# Mutating a minibinder against GDP-mannose pyrophosphatase

Target, a GDP-mannose pyrophosphatase from unclassified Planctomycetaceae: MILSAQPTDCTIANTPYLRLIDRGGWSFVQRTTGVGVVAIIAVTNENELLLVEQNRPPVNQSVLELPAGLVGDLSDLPLENLEQAAKRELLEEAGYEAENWVEWVTVASSAGLTDECVTLFFAQGLKKVGLGGGDANEKITVHQVPLAKIDNYLDQRVRSGTLLDGRVYAALYFLRAKTDLSF

Starting binder, 67 residues: SLEAKLEELREIIADLEEDIAKLEQAASNGRNARQARMKARELRRLIRINERHMEAIREKMEAEARQ

Folding the sequences together gives this model.
């Protein structure tokens, strides 16, 4: 969601997808399209958390993340709301539909760098309806990680050099704080 | 493995076909027939997407076999 435009903003650089803004001497990045980001905390009926792993050009390596994506960046779905975007991203990236959706929280992505915010959804009642993995130009690996083993799994991934998106840890906090799932 | 992915896709398609059959039976019973037909159309689209994915995998397996 683009929240922050002010009369003193000066666009320093512009690309089709991103712009660099100067706000009173503070430089930061804005997306030119879309109205926000969604991420999905999806738990299977077997109490597994869905994670995705993909190469991220800005860090030039694979990153382990929640399924996530931009809201309203598709011309085919110009009136897509946050929940519709979350459903689409879960299907595209992980290959699942889910019966139950709850919007939990909106958090900043990196407030010193960008005005981007991410809305976290909780999804349950999952059914596998495709392989996931993104479109033909994306290589997204899907991981189904038992919550009972999640702490050890993440510790081992970090020790082996895997970069984690911080929202993965936020998901564990919210699962423990907002659900009856024990782990 | 590419073979394991093909097997998983076959299972997904079979499950979707079963769901379509349930929806078509519900539609013939009258209530919410339009919703059931729309849902069945969505599931058929998913089957087509998965079938195209299977073909891409088979082509990749054939290409690897020629090396």

The site comprises the target's strand residues E97, E99, K127 and K128, the loop from V129 to G132, and helical L91. Residues numbered 91 or higher below are the target's, and the rest are the binder's. At the start, binder helix 1 meets the stretch from K127 to L131 through K5, E8, L9, I12 and D19, while helix 2 supplies L46, N50 and H53.

All structures and mutation effects here are computed predictions, not measurements. Each step mutates the working design, the best sequence so far.

## 1. L9E/I12V

Binder L9 rests against target L131, and I12 against V129 and G130. The predicted interface for L9E/I12V is far worse than that of the starting design. The variant cannot be placed reliably, so its contacts are unknown. Adding charge and trimming a side chain may both weaken a nonpolar patch.

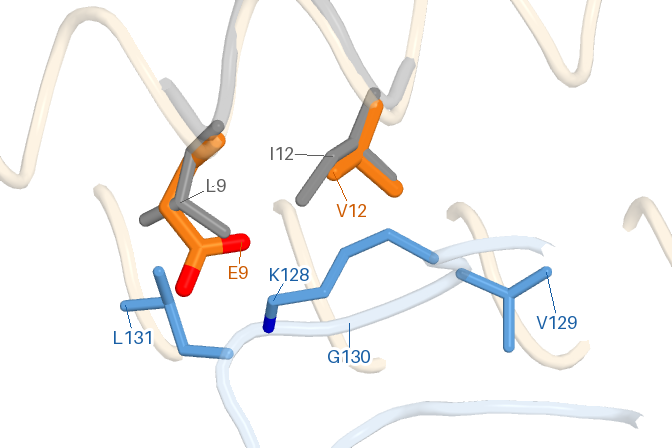
L9E/I12V laid onto the earlier pose beside target K128 to L131, with old side chains gray, new ones orange and target residues blue. Throughout, dashed lines are the polar contacts of just the one model drawn; the text counts only contacts that most of the models share.

## 2. L43Y

L43, on helix 2, has no consistent partner on the target. Predicted affinity with L43Y is greatly improved, and the mutation joins the working design. Y43 lies against E97 and K127 and hydrogen-bonds to E97, while K39 gains a salt bridge to E97. Tyrosine probably suits this polar strand because it offers both a longer reach and a hydroxyl.

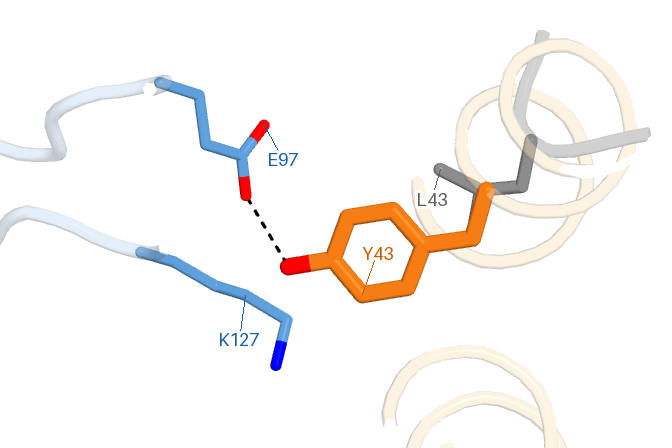
L43Y with target E97 and K127.

## 3. L9H

L9, on helix 1, contacts L131. L9H appears to impair modelled binding. Histidine still meets L131, but the salt bridge from E8 to K128 disappears. A polar ring may be a poorer partner for the target's leucine.

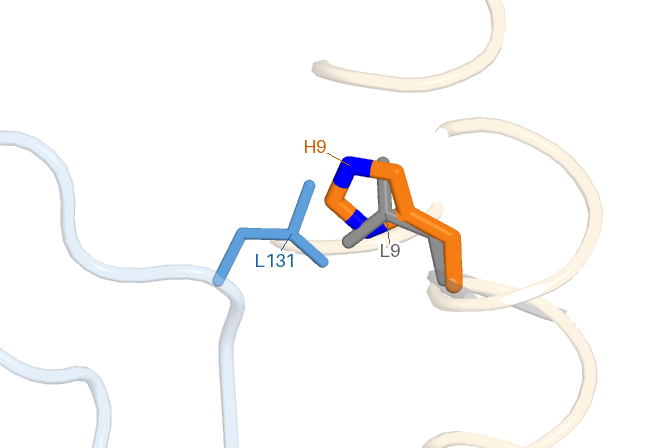
L9H with target L131.

## 4. E8D/L9F

E8 and L9 both touch L131, and E8 also pairs with K128. The modelled interface is far poorer than the working design's. Both new residues contact L131, as I12 now does, but the salt bridge is gone. Aspartate's shorter reach or phenylalanine's bulk could be responsible.

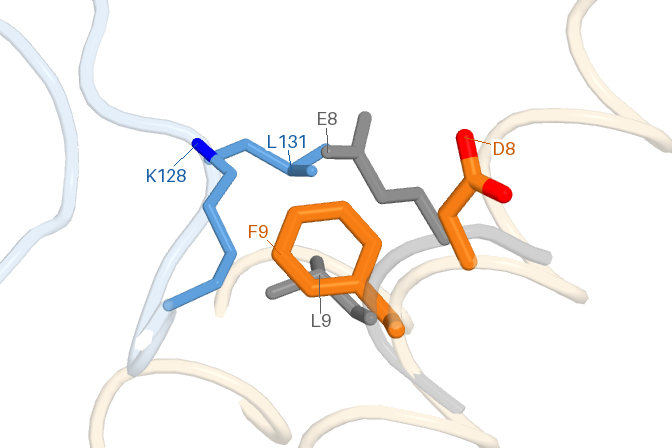
E8D/L9F with target K128 and L131.

## 5. K5R/K39N

K5 grazes L131, and K39, on helix 2, forms a salt bridge with E97. Predicted affinity is severely compromised. R5 also only grazes L131, while N39 has no lasting contact. Y43 loses its hold on E97, and L46 leaves L91, suggesting that the lysine helps seat helix 2.

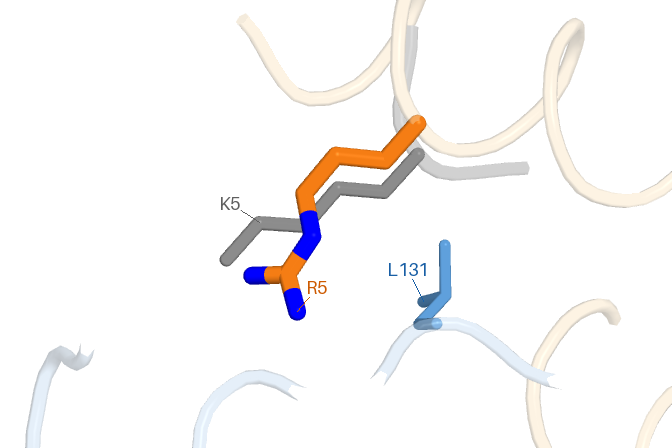
K5R with target L131.

## 6. I12L/H53F

I12 lies along K128, V129 and G130, while H53 has no stable contact in the working design. The pair is predicted to impair binding greatly. L12 touches the same three residues and F53 gains no partner, so the contacts do not explain the loss.

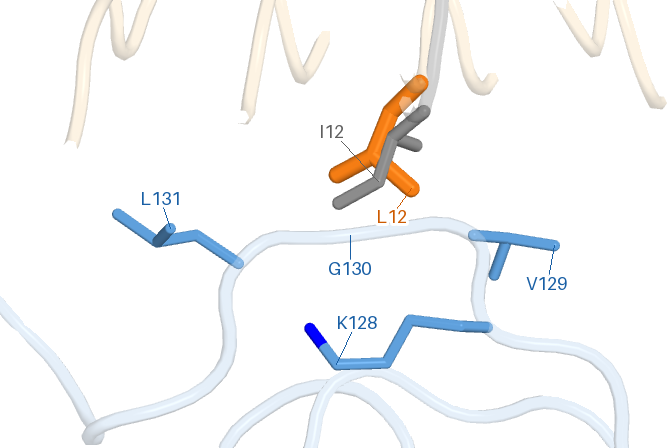
I12L with target K128, V129, G130 and L131.

## 7. D19E/K39A

D19 and K39 form salt bridges with K127 and E97, respectively. The computed interface falls far below the working design's. E19 keeps its bridge, but A39 makes no steady contact, and the Y43–E97 and L46–L91 contacts vanish again. The echo of step 5 points to losing K39, though neither step isolates it.

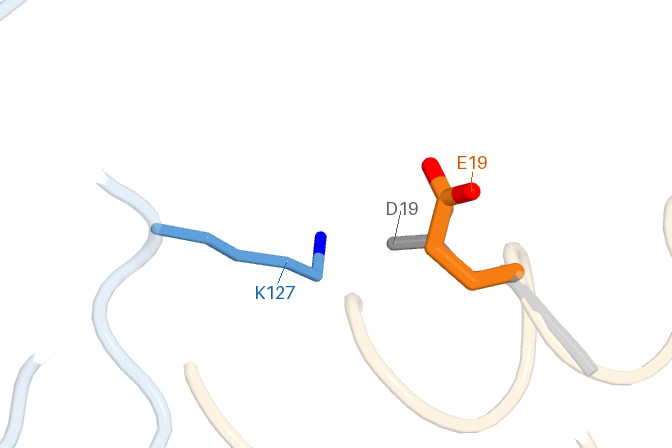
D19E with target K127.

## 8. D15S/L46Y

D15, on helix 1, brushes K127, and L46, on helix 2, sits against L91 and V129. Predicted affinity improves, and both mutations are carried forward. S15 hydrogen-bonds to K127, and Y46 retains both nonpolar partners. The gain may come from the new bond, the larger ring or both.

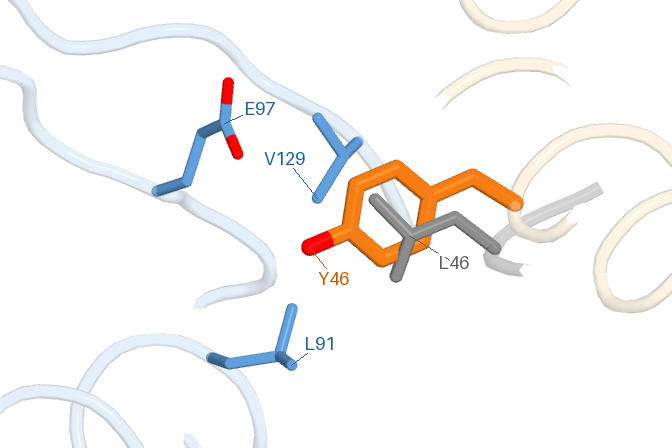
L46Y with target L91, E97 and V129.

## 9. E42R/N50D

On helix 2, E42 sits near the similarly charged E97, and N50 hydrogen-bonds to the V129 backbone. E42R/N50D appears to improve modelled binding, and both are kept. R42 forms a salt bridge with E97, K39 switches to E99, and Y46 gains a hydrogen bond to E97. D50 only skims V129 and G130. Turning repulsion into attraction plausibly outweighs the lost backbone bond.

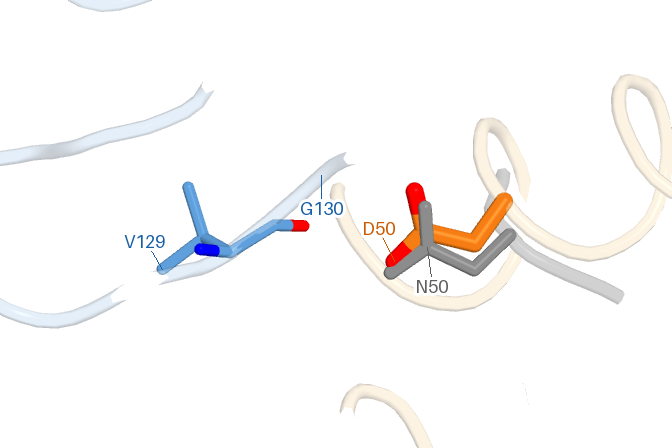
N50D with target V129 and G130.

## 10. D19Q

D19 lies against K127 and forms a salt bridge with it. The predicted interface for D19Q is worse than the working design's. Neutral glutamine hardly contacts the lysine, which suggests that the negative charge matters here.

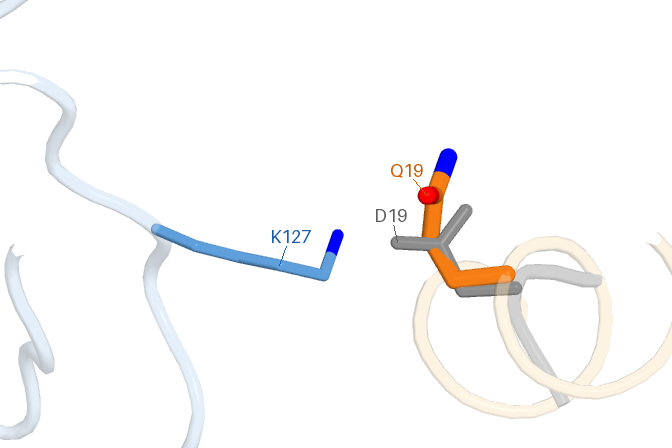
D19Q with target K127.

## 11. Y46H/H53M

Y46 covers L91 and V129 and hydrogen-bonds to E97, while H53 now touches L131. Expected affinity is sharply reduced. No dependable bound structure emerges. Histidine may be too small and polar to replace Y46, but H53M could also contribute.

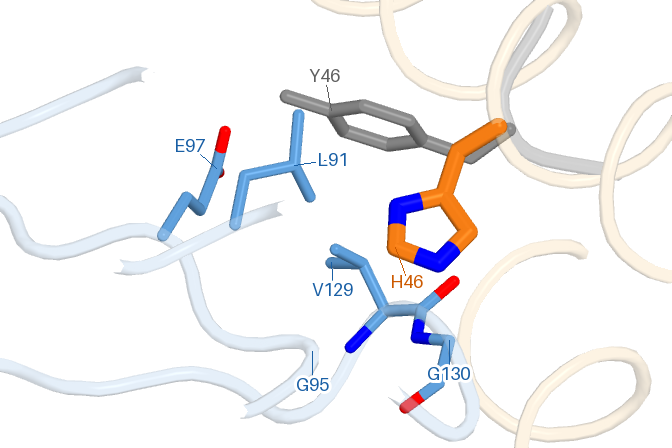
Y46H laid onto the earlier pose, with target L91, E97 and V129.

## 12. E8D

E8 touches L131 and, in this working design, has no bridge to K128. E8D appears to have little effect on predicted binding, and E8 stays. D8 makes only marginal contact with L131, so this contact probably contributes little. That casts suspicion on L9F in step 4, although E8 had a salt bridge to lose there.

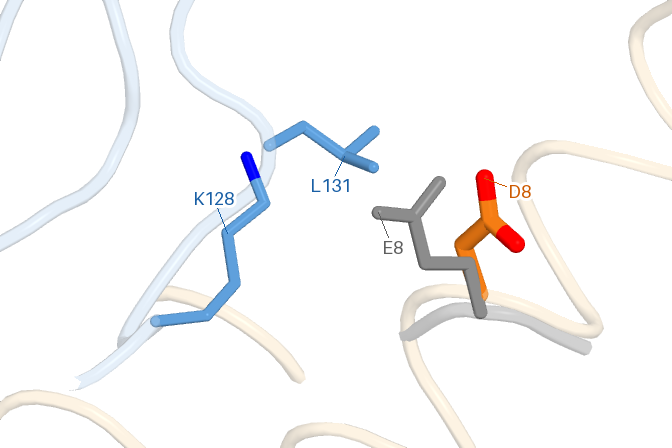
E8D with target K128 and L131.

## 13. K5L/D50V

K5 leans on L131, and D50 lightly touches V129 and G130. The modelled interface is much worse than the working design's. The variant's placement is uncertain, leaving no contacts to explain why. Both mutations swap a charged side chain for a nonpolar one, and either may be at fault.

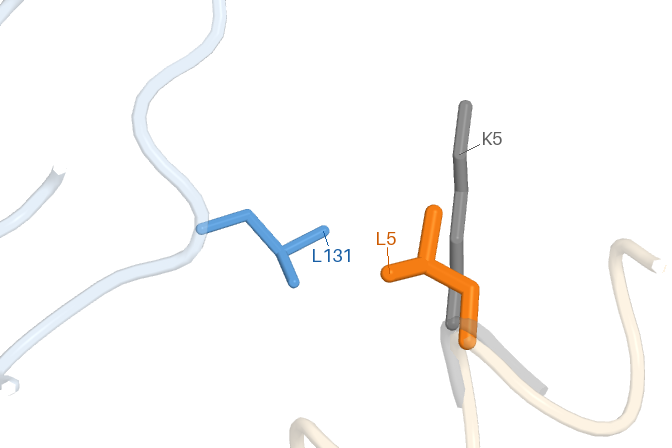
K5L laid onto the earlier pose, with target L131.

## 14. L9F/Y43I

L9 contacts L131, while Y43 lies against E97 and K127 and hydrogen-bonds to E97. Predicted affinity is heavily compromised. The binder has no reliable position on the target. Isoleucine cannot supply tyrosine's hydrogen bond, and phenylalanine may again fit poorly at position 9.

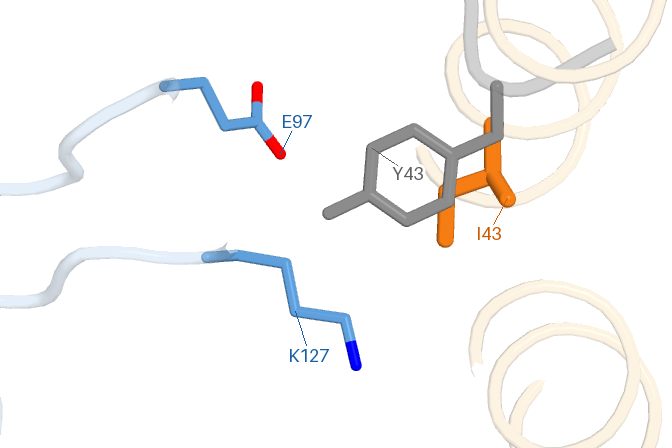
Y43I with target E97 and K127.

## 15. L16V/D50N

L16, on helix 1, spans K127 and V129, and D50 skims V129 and G130. The pair appears to weaken computed binding. N50 recovers its bond to the V129 backbone, but V16 reaches only V129. Losing the K127 contact probably costs more than the restored bond returns, though the mutations are not tested separately.

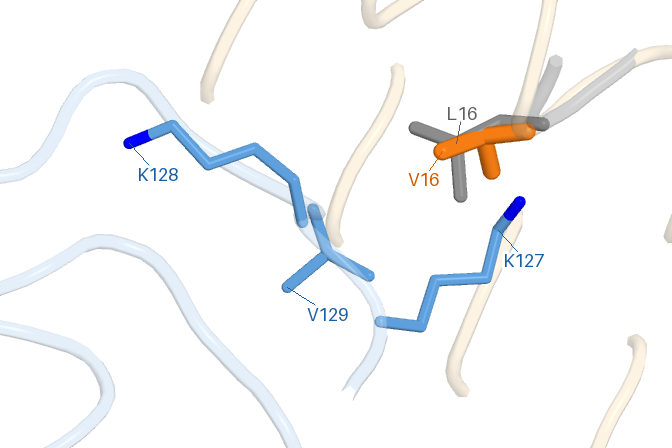
L16V with target K127, K128 and V129.

## 16. K39R/Y43E

K39 pairs with E99, and Y43 engages E97 and K127. The predicted interface is far weaker than the working design's. R39 keeps the E99 bridge, but E43 has no stable contact and D19 loses its bridge to K127. A regained E8–K128 bridge and new packing of R42 against E97 do not compensate. The likely cause is replacing the ring with an acid near E97.

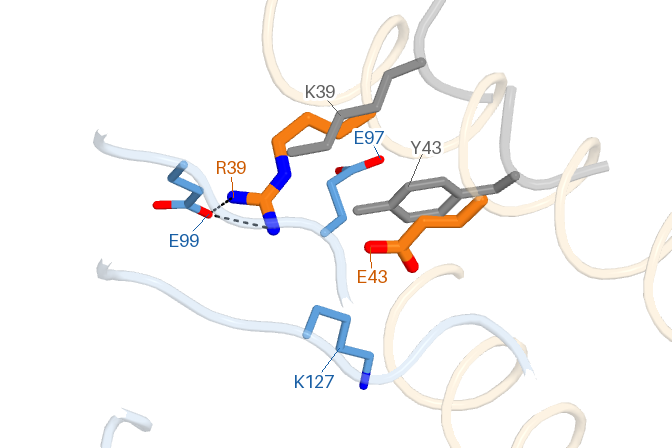
K39R/Y43E with target E97, E99 and K127.

## 17. E8D/Y43L

E8 touches L131, and Y43 contacts K127 and hydrogen-bonds to E97. Expected affinity is greatly diminished. D8 just brushes L131, and L43 scarcely reaches E97. Since E8D alone changes little, the loss most likely comes from removing the tyrosine.

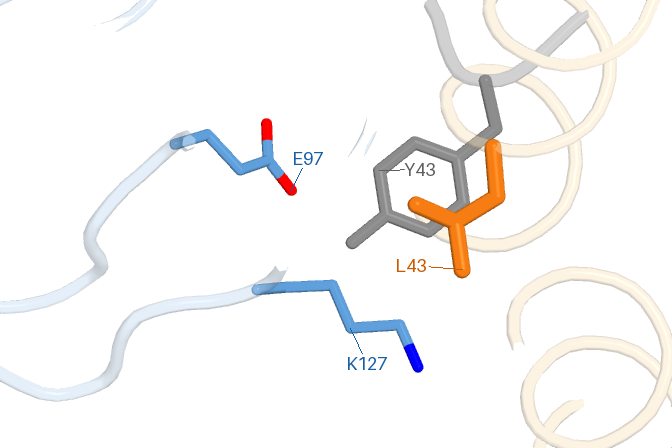
Y43L with target E97 and K127.

## The final design and what the predictions favor

The best design is the one from step 9, carrying D15S/E42R/L43Y/L46Y/N50D: SLEAKLEELREIIASLEEDIAKLEQAASNGRNARQARMKARRYRRYIRIDERHMEAIREKMEAEARQ

Its interface is confidently modelled, and it is predicted to bind far better than the starting design.

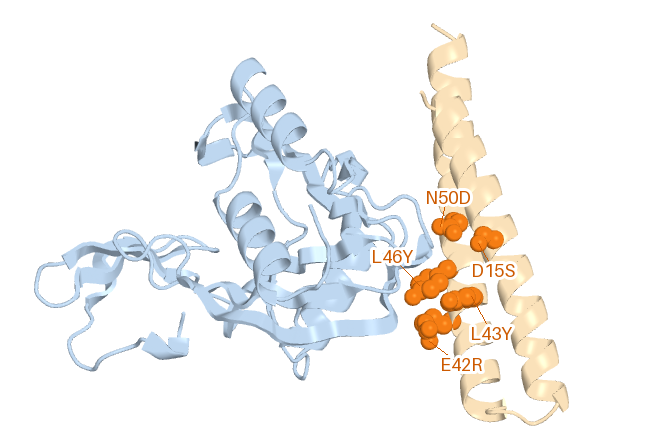
The final complex, with the target pale blue, the binder pale orange and side chains that differ from the start as orange spheres.

On helix 2, the predictions most clearly favor tyrosine at 43, which lies against target E97 and K127 and hydrogen-bonds to E97. They also favor tyrosine at 46, covering L91 and V129 while bonding to E97, and positive side chains at 39 and 42, facing E99 and E97. The evidence for those three positions comes from paired mutations.

On helix 1, they favor surrounding target K127 with an acid at 19, a small hydrogen-bonding residue at 15 and leucine at 16, though only position 19 is tested alone. L9 and I12 supply nonpolar contact with the target's loop, where K5, E8 and helix 2's H53 also meet L131. Position 8 accepts either acid in the final design.

The predictions argue against polar residues and probably bulky rings at 9, a neutral residue at 19, short uncharged residues at 39, acids facing E97, and aliphatic replacements for Y43.